The surface of coenzyme PQQ synthesis protein D (PqqD) from Chloracidobacterium that this nanobody covers consists of β-strands and an adjoining loop, with hydrophobic and charged side chains lying close together.

The target sequence: MNRALIPKHVIVRSVADEAILLNLTTEHYYGLDSVAYSMLRQATSCPTLQDALAALLDEYEVEPERLQQDFNALLEQLQQANLIEIVPPDPVSSDSPPAAAPIS

The starting nanobody: QVQLVETGGGLVQPGGSLKLSCAASGSVLRILMMGWYRQAPGKQRELVATMIGISRILSEDSVKGRFTISRDNAKNTVYLQMNSLKPEDTAVYYCNALLKGDEVYEYWGQGTQVTVSS

Structure prediction before any mutation:
């Protein structure tokens, strides 16, 4: 399962569970309310996005499918704005490596 | 190269006011973010208020309504007007900025002491 990283060109400033992301490349800023910032924190601090979603489901009393849809939508929006990078797990992680992958 | 110089700290009675000033010296093409943090003894440094871009303000809930951040772009200076000061506001106040010259760097001032005592 993939995980999220905040790239070096993105500056995060937060107070009272809300945050502002500044994209240093575009010099644009984006606001995250408390729920969106919680989603970002989990996505970047957990080992995988699956772990992040599990933590969010434990925190919020909402339908799992709705939370997953909102989580995925946020990540897509942030990725399209170059505010996060979604990286795959290691080549030897839970996803099968390509056939004939050598030991790196 | 660039320095942030804070002024305006001092000792004040509870309920009093102070105005902090922070000027960026040196070559600054653009101010991306400029504002104030504070650190009380034995505590972590915390954001007080910062101005992002031209007009966006992010500030701590405990100071809203009492502290006002403003900026003079011609002087590369940010101000923090602090009213209705409480003993809990006692801290070293640090200016913090993201400034673009050739590249963007983060800068911190040396800090200015604010003491609110009865």
């Amino acid at each position: 399962m993939n995980r999220a990283l905040i790239p070096k060109h993105v500056i995060v400033r937060s107070v009272a569970d809300e945050a502002i992301l500044l994209n240093l490349t575009t010099e644009h800023y984006y606001g995250l309310d408390s729920v969106a910032y919680s989603m970002l924190r989990q996505a970047t601090s957990c080992p995988t996005l699956q772990d992040a979603l599990a933590a969010l489901l434990d925190e919020y009393e909402v339908e799992p499918e709705r939370l997953q849809q909102d989580f995925n939508a946020l990540l897509e929006q942030l990725q399209q704005a170059n505010l996060i990078e979604i990286v795959p797990p290691d080549p030897v992680s839970s996803d099968s490596p390509p056939a004939a992958a050598p030991i790196s | 190269q660039v320095q942030l110089v804070e002024t305006g700290g001092g000792l004040v009675q509870p309920g009093g006011s102070l105005k902090l000033s922070c000027a960026a010296s040196g070559s600054v093409l653009r101010i991306l973010m400029m504002g104030w943090y504070r650190q009380a003894p034995g505590k972590q440094r915390e954001l007080v208020a910062t101005m992002i871009g031209i007009s966006r303000i992010l500030s701590e809930d405990s100071v809203k309504g009492r502290f006002t951040i403003s900026r003079d772009n011609a002087k590369n200076t940010v101000y923090l007007q602090m009213n209705s000061l409480k003993p809990e506001d006692t801290a070293v106040y640090y200016c913090n900025a993201l400034l673009k010259g050739d590249e963007v760097y983060e800068y911190w001032g040396q800090g200015t002491q604010v003491t609110v005592s009865s």

Numbering is sequential along each chain, not by an antibody scheme. The target offers nonpolar surface at Ile11, Val15, Ile20, Leu22, Leu24 and Tyr29, a positive charge at Arg13 and a negative one at Glu27. At the start, binder Tyr37 hydrogen-bonds to target Arg13 and binder Glu106 forms a salt bridge with it, while binder Arg30 and Lys100 pair with target Glu27.

Every structure and every change in binding described here is predicted, not measured. Each step mutates the parent, the best binder so far, so mutated residues belong to the binder and the residues they touch belong to the target.

The first step is Leu58→Ala/Asn96→Thr/Leu98→Ile. Leu58, in CDR2, lies across target Arg13, Ser14, Val15 and Ile20; in CDR3, Asn96 grazes Arg13 and Leu98 rests on Ile11. The result is a predicted loss. The variant cannot be placed reliably, so the cause is uncertain, though alanine is probably too short to cover what leucine does.

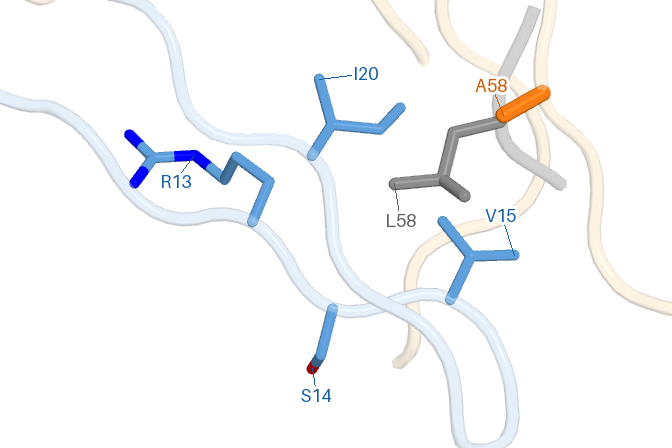
Leu58→Ala beside target Arg13, Ser14, Val15 and Ile20, with the old side chain gray, the new one orange and target residues blue. Here and below, any dashes link polar atoms that lie close in one sampled model; some don't hold up in repeat predictions, and the text doesn't count them.

Next comes Met33→Phe/Arg56→Met/Ser59→Trp. Met33, in CDR1, lies against target Arg13; in CDR2, Arg56 leans on Ile20 and Tyr29, and Ser59 brushes Val15. The combination is predicted to impair binding. No dependable model of the complex emerges; two new aromatic rings may be hard to accommodate.

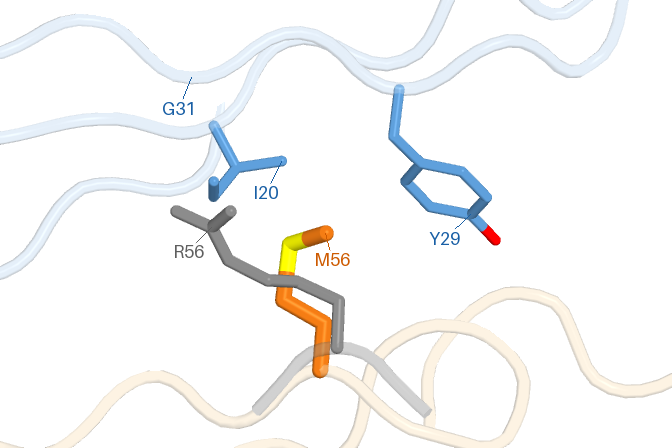
Arg56→Met near target Ile20, Tyr29 and Gly31.

Arg56→Leu/Asn96→Tyr/Val104→Ala replaces the arginine on target Ile20 and Tyr29, the asparagine at the edge of Arg13, and a CDR3 valine that meets Leu24. It is computed to be unfavorable, and the starting design remains the parent. The binder's placement is uncertain, so contacts cannot explain the result.

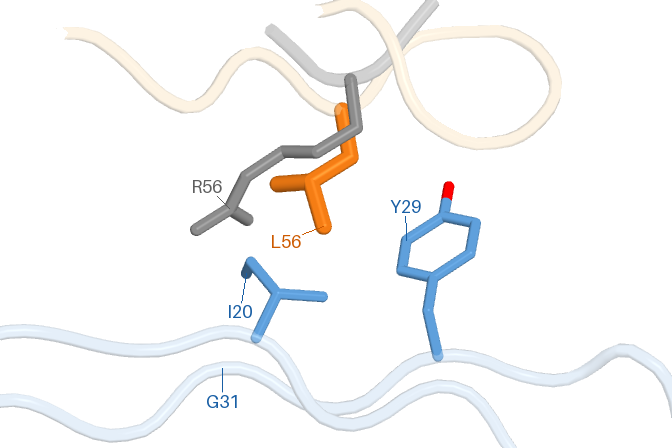
Arg56→Leu with target Ile20, Tyr29 and Gly31.

Leu98→Phe changes only the leucine resting on target Ile11. This is a predicted gain, and the variant becomes the parent. The ring keeps Ile11 and also reaches Leu24; elsewhere, binder Met33 picks up target Leu22 and binder Glu60 leaves target Val15. A broader hydrophobic side chain apparently bridges the strand and the loop better than leucine does.

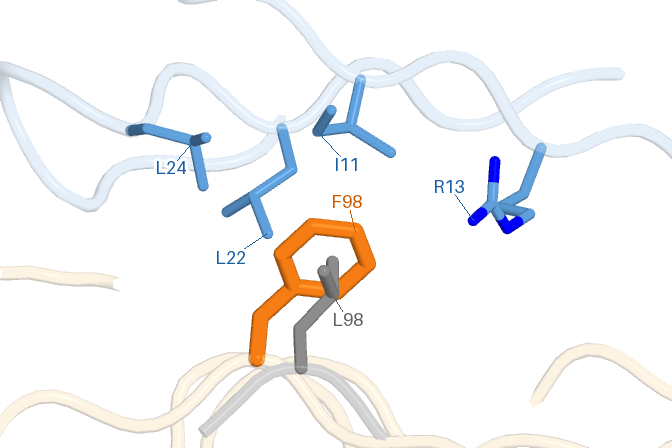
Leu98→Phe among target Ile11, Arg13, Leu22 and Leu24.

Phe98→Tyr adds a hydroxyl to the ring lying on target Ile11 and Leu24. Predicted binding is essentially unchanged, and Phe98 stays. Tyrosine keeps both contacts and adds a hydrogen bond to target Arg13. That bond may only repay the cost of taking the hydroxyl out of water.

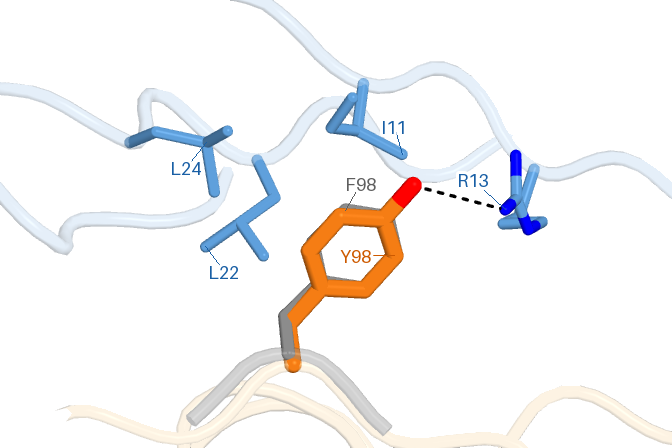
Phe98→Tyr among target Ile11, Arg13, Leu22 and Leu24.

Ile52→Val/Ile54→Glu/Arg56→Tyr falls entirely within CDR2. Ile52 and Arg56 share target Ile20 and Tyr29, while Ile54 has no lasting contact. The step is predicted to improve binding, and all three mutations are carried forward. Val52 retains both contacts, Glu54 grazes Tyr29, and Tyr56 covers Ile20, Tyr29 and Gly31. Glycine leaves room on a strand for a flat ring, which makes Tyr56 a plausible contributor, though its effect is not isolated.

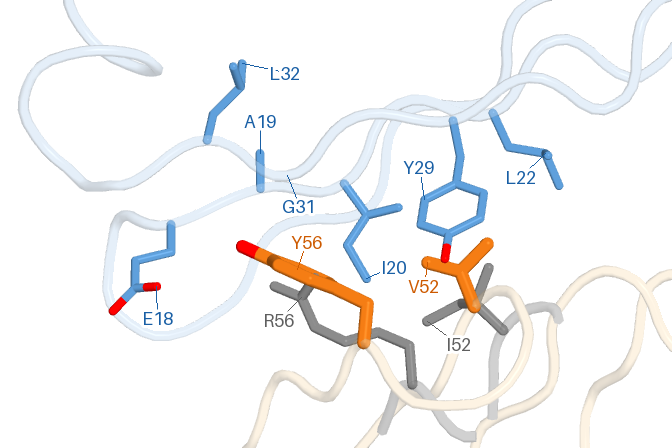
Arg56→Tyr and Ile52→Val on the target surface around Ile20, Tyr29 and Gly31.

In Val52→Ile/Tyr56→Arg/Phe98→Val, the first two residues being replaced touch target Ile20 and Tyr29, with Tyr56 also on Gly31; Phe98 now touches Ile11, Arg13 and Leu24. A predicted loss follows. Ile52 matches valine's contacts, but Arg56 keeps only Ile20, and Val98 meets Ile11 and Leu22 without reaching Arg13 or Leu24. Removing both rings probably leaves the surface less well covered.

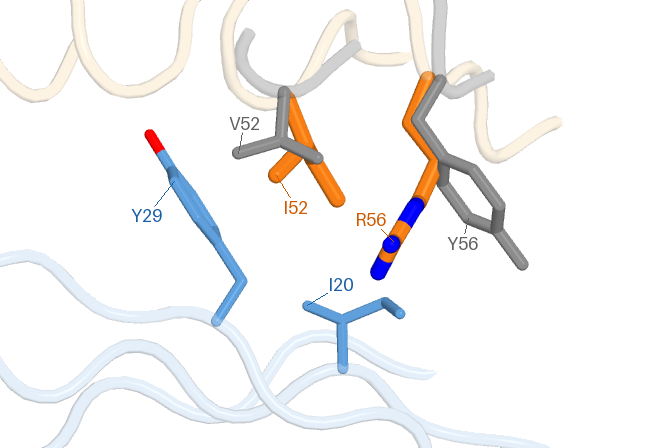
Tyr56→Arg and Val52→Ile by target Ile20 and Tyr29, with the old binder laid onto the new pose.

Leu32→Phe enlarges a CDR1 residue that sits against target Glu27. The predicted loss is large. Phe32 keeps Glu27 and adds Leu22, but binder Tyr37 loses its hydrogen bond to target Arg13, and binder Met33 leaves target Ile11. The ring may act as a wedge, gaining contact locally while disturbing the fit elsewhere.

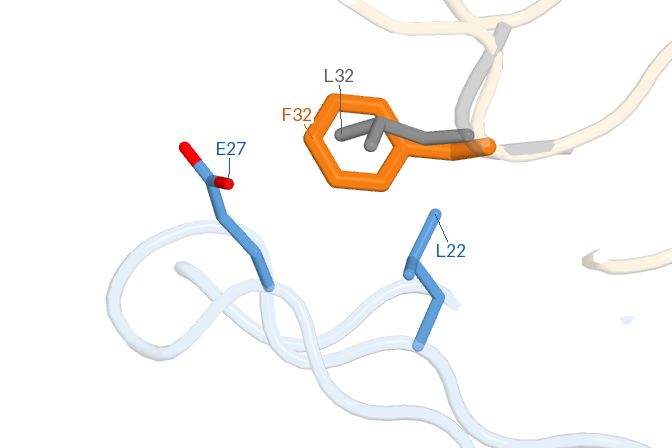
Leu32→Phe next to target Leu22 and Glu27.

Val104→Pro alters a residue that, in this parent, only skims target Leu24. It is computed to be neutral and is not kept. Proline makes no persistent contact, and binder Leu58 trades some target neighbors for others. Valine seems to have had little to lose here.

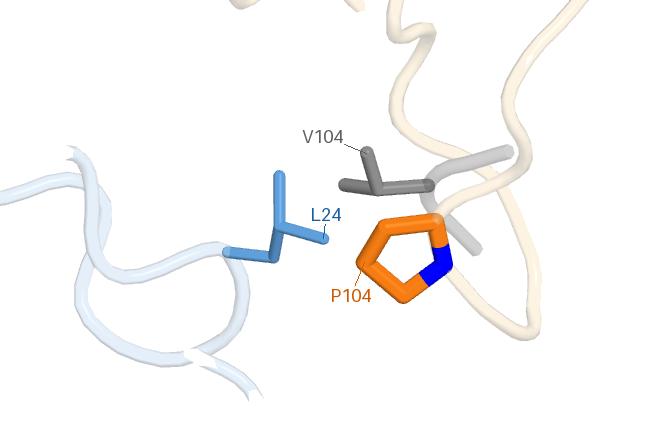
Val104→Pro near target Leu24.

Ser59→Gly/Lys100→Arg/Val104→Ala changes three residues in light contact: Ser59 with target Val15 and Ala16, Lys100 of CDR3 with Glu27, and Val104 with Leu24. It is computed to be favorable and gives the new parent. Arg100 forms a salt bridge with Glu27 and a hydrogen bond to the Leu24 backbone, Ala104 settles against Leu24, and Gly59 still brushes Val15. Arginine's branched head can serve two partners, and alanine may let the loop approach, but the credit belongs to the set.

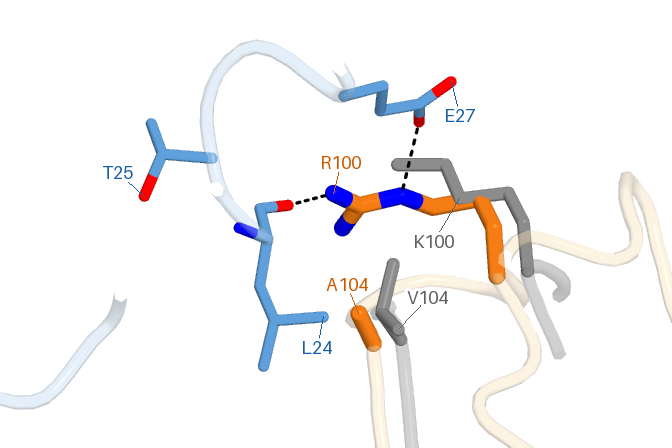
Lys100→Arg and Val104→Ala beside target Leu24, Thr25 and Glu27.

Arg30→Tyr/Tyr56→Pro/Glu106→Asp involves the salt bridge from CDR1 to target Glu27, the ring over Ile20, Tyr29 and Gly31, and the salt bridge from CDR3 to Arg13. It is predicted to impair binding severely. The binder shifts on the target: Asp106 still pairs with Arg13, but Tyr30 only grazes Leu22 and Glu27, and Pro56 has no stable contact. Losing a charge pair and a ring together is the likely cost.

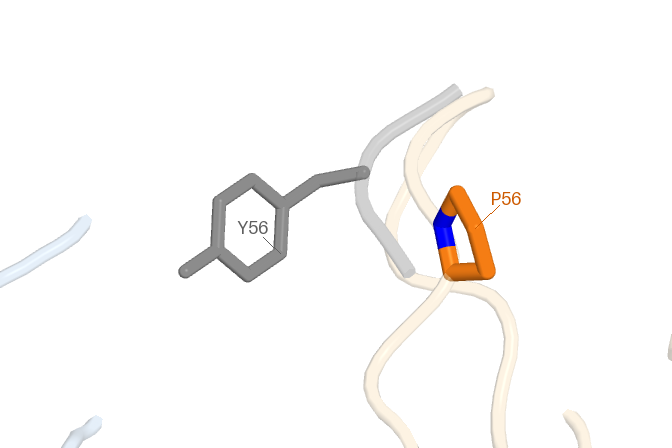
Tyr56→Pro, with no target residue close enough to be drawn.

The next step is Arg30→Lys/Leu58→Trp/Arg100→Gln. Both arginines pair with target Glu27, Arg100 also bonds to the Leu24 backbone, and Leu58 spans Arg13, Ser14, Val15, Glu18 and Ile20. The outcome is a large predicted loss, with no trustworthy binding geometry. Tryptophan may be too bulky for its site, and glutamine cannot supply arginine's charge.

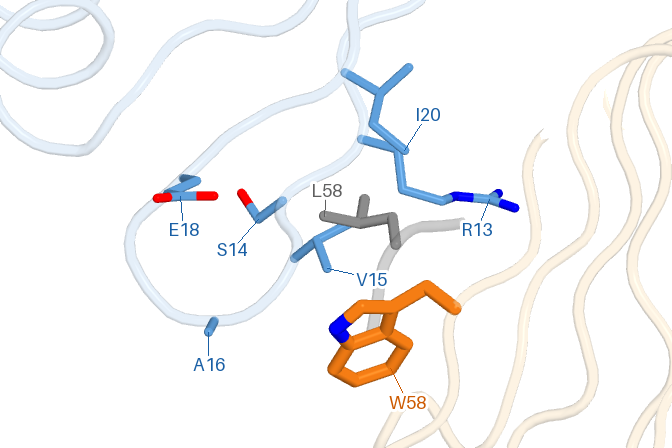
Leu58→Trp among target Arg13, Ser14, Val15, Glu18 and Ile20.

Tyr56→Arg/Phe98→Val/Arg100→Lys replaces the ring on target Ile20, Tyr29 and Gly31, the ring on Ile11, Arg13 and Leu24, and the arginine linking Leu24 and Glu27. This is computed to be strongly unfavorable. Arg56 finds no steady partner, Val98 touches only Ile11, and Lys100 keeps the salt bridge without the backbone bond. Charge pairing alone apparently cannot make up for the missing contacts.

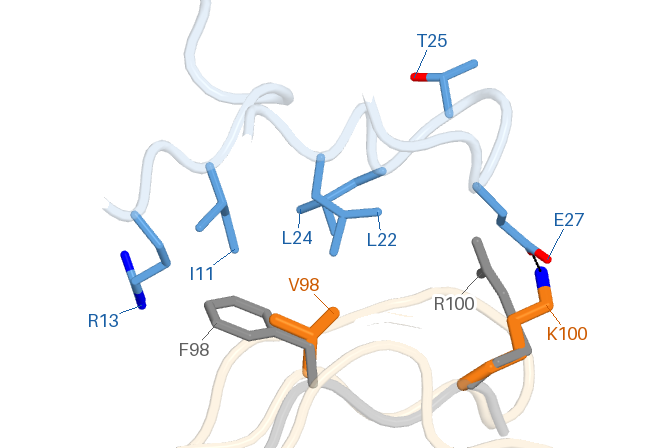
Phe98→Val and Arg100→Lys with target Ile11, Arg13, Leu24 and Glu27.

In Leu32→Thr/Phe98→Asp/Glu106→Asp, the parent's Leu32 rests on target Glu27, Phe98 covers Ile11, Arg13 and Leu24, and Glu106 pairs with Arg13. A large predicted loss results, and the complex cannot be modelled with confidence. A carboxylate between Ile11 and Leu24 would be costly to bury, although the other mutations may contribute.

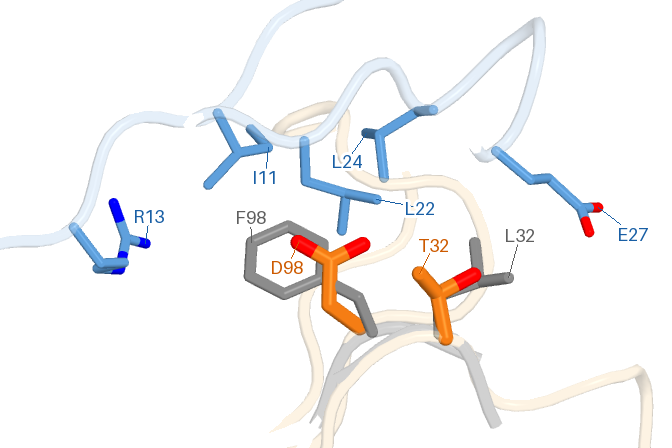
Phe98→Asp and Leu32→Thr near target Ile11, Arg13, Leu24 and Glu27, with the variant laid onto the parent's pose.

Val52→Leu/Phe98→Met/Ala104→Trp acts on the valine at target Ile20 and Tyr29, the phenylalanine at Ile11, Arg13 and Leu24, and the alanine at Leu24. It is predicted to impair binding greatly. There is no reliable arrangement to inspect, but crowding at positions 52 and 104 and loss of the rigid ring are all possible causes.

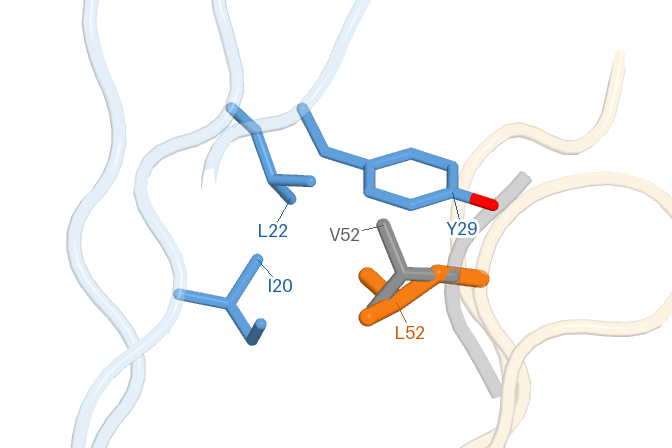
Val52→Leu beside target Ile20, Leu22 and Tyr29.

Met33→Glu/Tyr56→Phe/Phe98→Val changes the methionine against target Arg13 and Leu22, along with the rings over Ile20, Tyr29 and Gly31 and over Ile11, Arg13 and Leu24. The set is computed to be highly unfavorable. Glu33 gains a salt bridge with Arg13, yet Phe56 misses Gly31, and neither Val98 nor binder Ala104 holds target Leu24. The new charge pair probably fails to repay its desolvation and the lost packing.

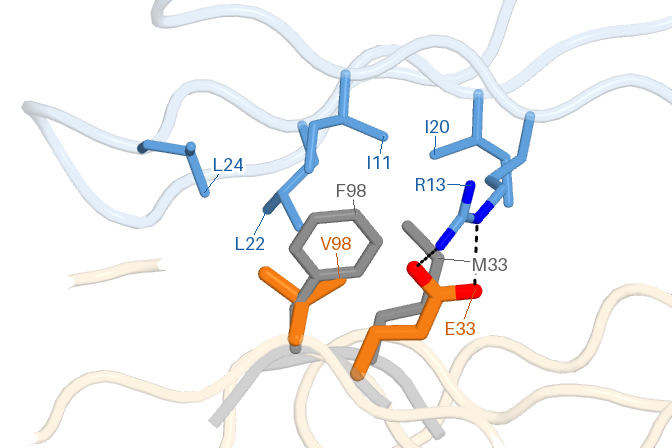
Phe98→Val and Met33→Glu among target Ile11, Arg13, Leu22 and Leu24.

With Leu32→His/Tyr56→Lys/Leu58→Ile, the residues replaced lie on target Glu27, on the patch around Tyr29, and across the strands at Val15 and Ile20, respectively. The step brings a large predicted loss and leaves the binder's position unresolved. Lysine lacks a flat face and isoleucine branches closer to the backbone than leucine, so a poorer fit is a reasonable guess.

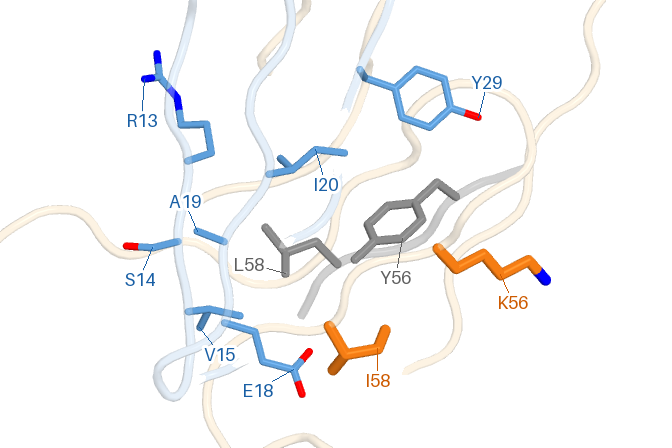
Leu58→Ile and Tyr56→Lys by target Arg13, Val15, Ile20 and Tyr29, with the variant laid onto the parent's pose.

Arg30→Gln/Leu32→Met/Val52→Ala alters two partners of target Glu27 and the valine on Ile20 and Tyr29. It is predicted to impair binding sharply. Met32 reaches Leu22, Leu24 and Glu27, but Gln30 only brushes Glu27, Ala52 loses Ile20, and binder Arg100 gives up its backbone hydrogen bond. Methionine's wider reach seems not to offset the lost salt bridge and other contacts.

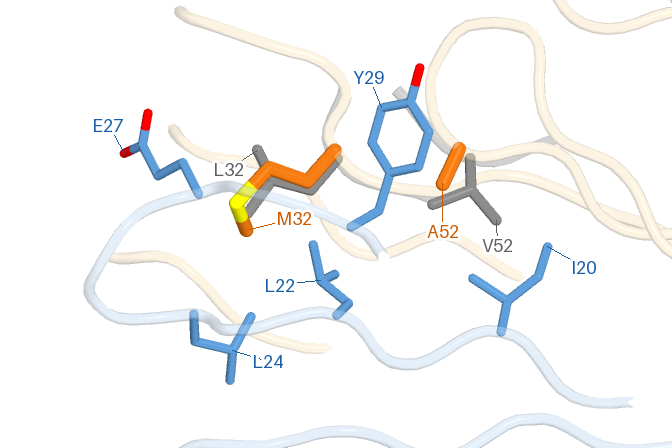
Leu32→Met and Val52→Ala with target Ile20, Leu22, Leu24, Glu27 and Tyr29.

The best design overall carries Ile52→Val/Ile54→Glu/Arg56→Tyr/Ser59→Gly/Leu98→Phe/Lys100→Arg/Val104→Ala. It represents a large predicted gain over the start, with an interface modelled at moderate confidence.

Its sequence: QVQLVETGGGLVQPGGSLKLSCAASGSVLRILMMGWYRQAPGKQRELVATMVGESYILGEDSVKGRFTISRDNAKNTVYLQMNSLKPEDTAVYYCNAFLRGDEAYEYWGQGTQVTVSS

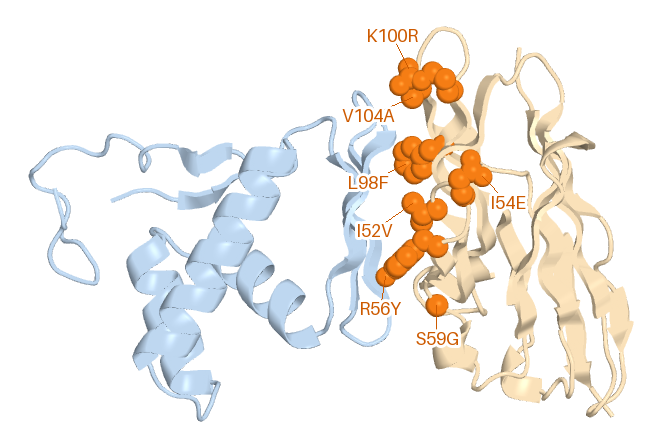
The final complex, with the target pale blue, the binder pale orange and side chains that differ from the start as orange spheres.

The predictions favor a binder that lays two aromatic rings on this target. One is at position 98, over target Ile11 and Leu24, where single mutations show phenylalanine ahead of leucine and about level with tyrosine. The other is Tyr56, over target Ile20, Tyr29 and Gly31, although its support comes only from combined mutations. Around them, the favored binder has nonpolar side chains of modest size: Leu32, Met33, Val52, Leu58 and Ala104.

The favored binder also answers the target's charges. Its Arg30 and Arg100 pair with target Glu27, with Arg100 also reaching the Leu24 backbone, while its Tyr37 and Glu106 hold target Arg13. The clearest thing to avoid is phenylalanine at position 32. Combinations that remove either ring, replace Leu58 or take away the arginines facing target Glu27 are also computed to be unfavorable, even when they create new contacts.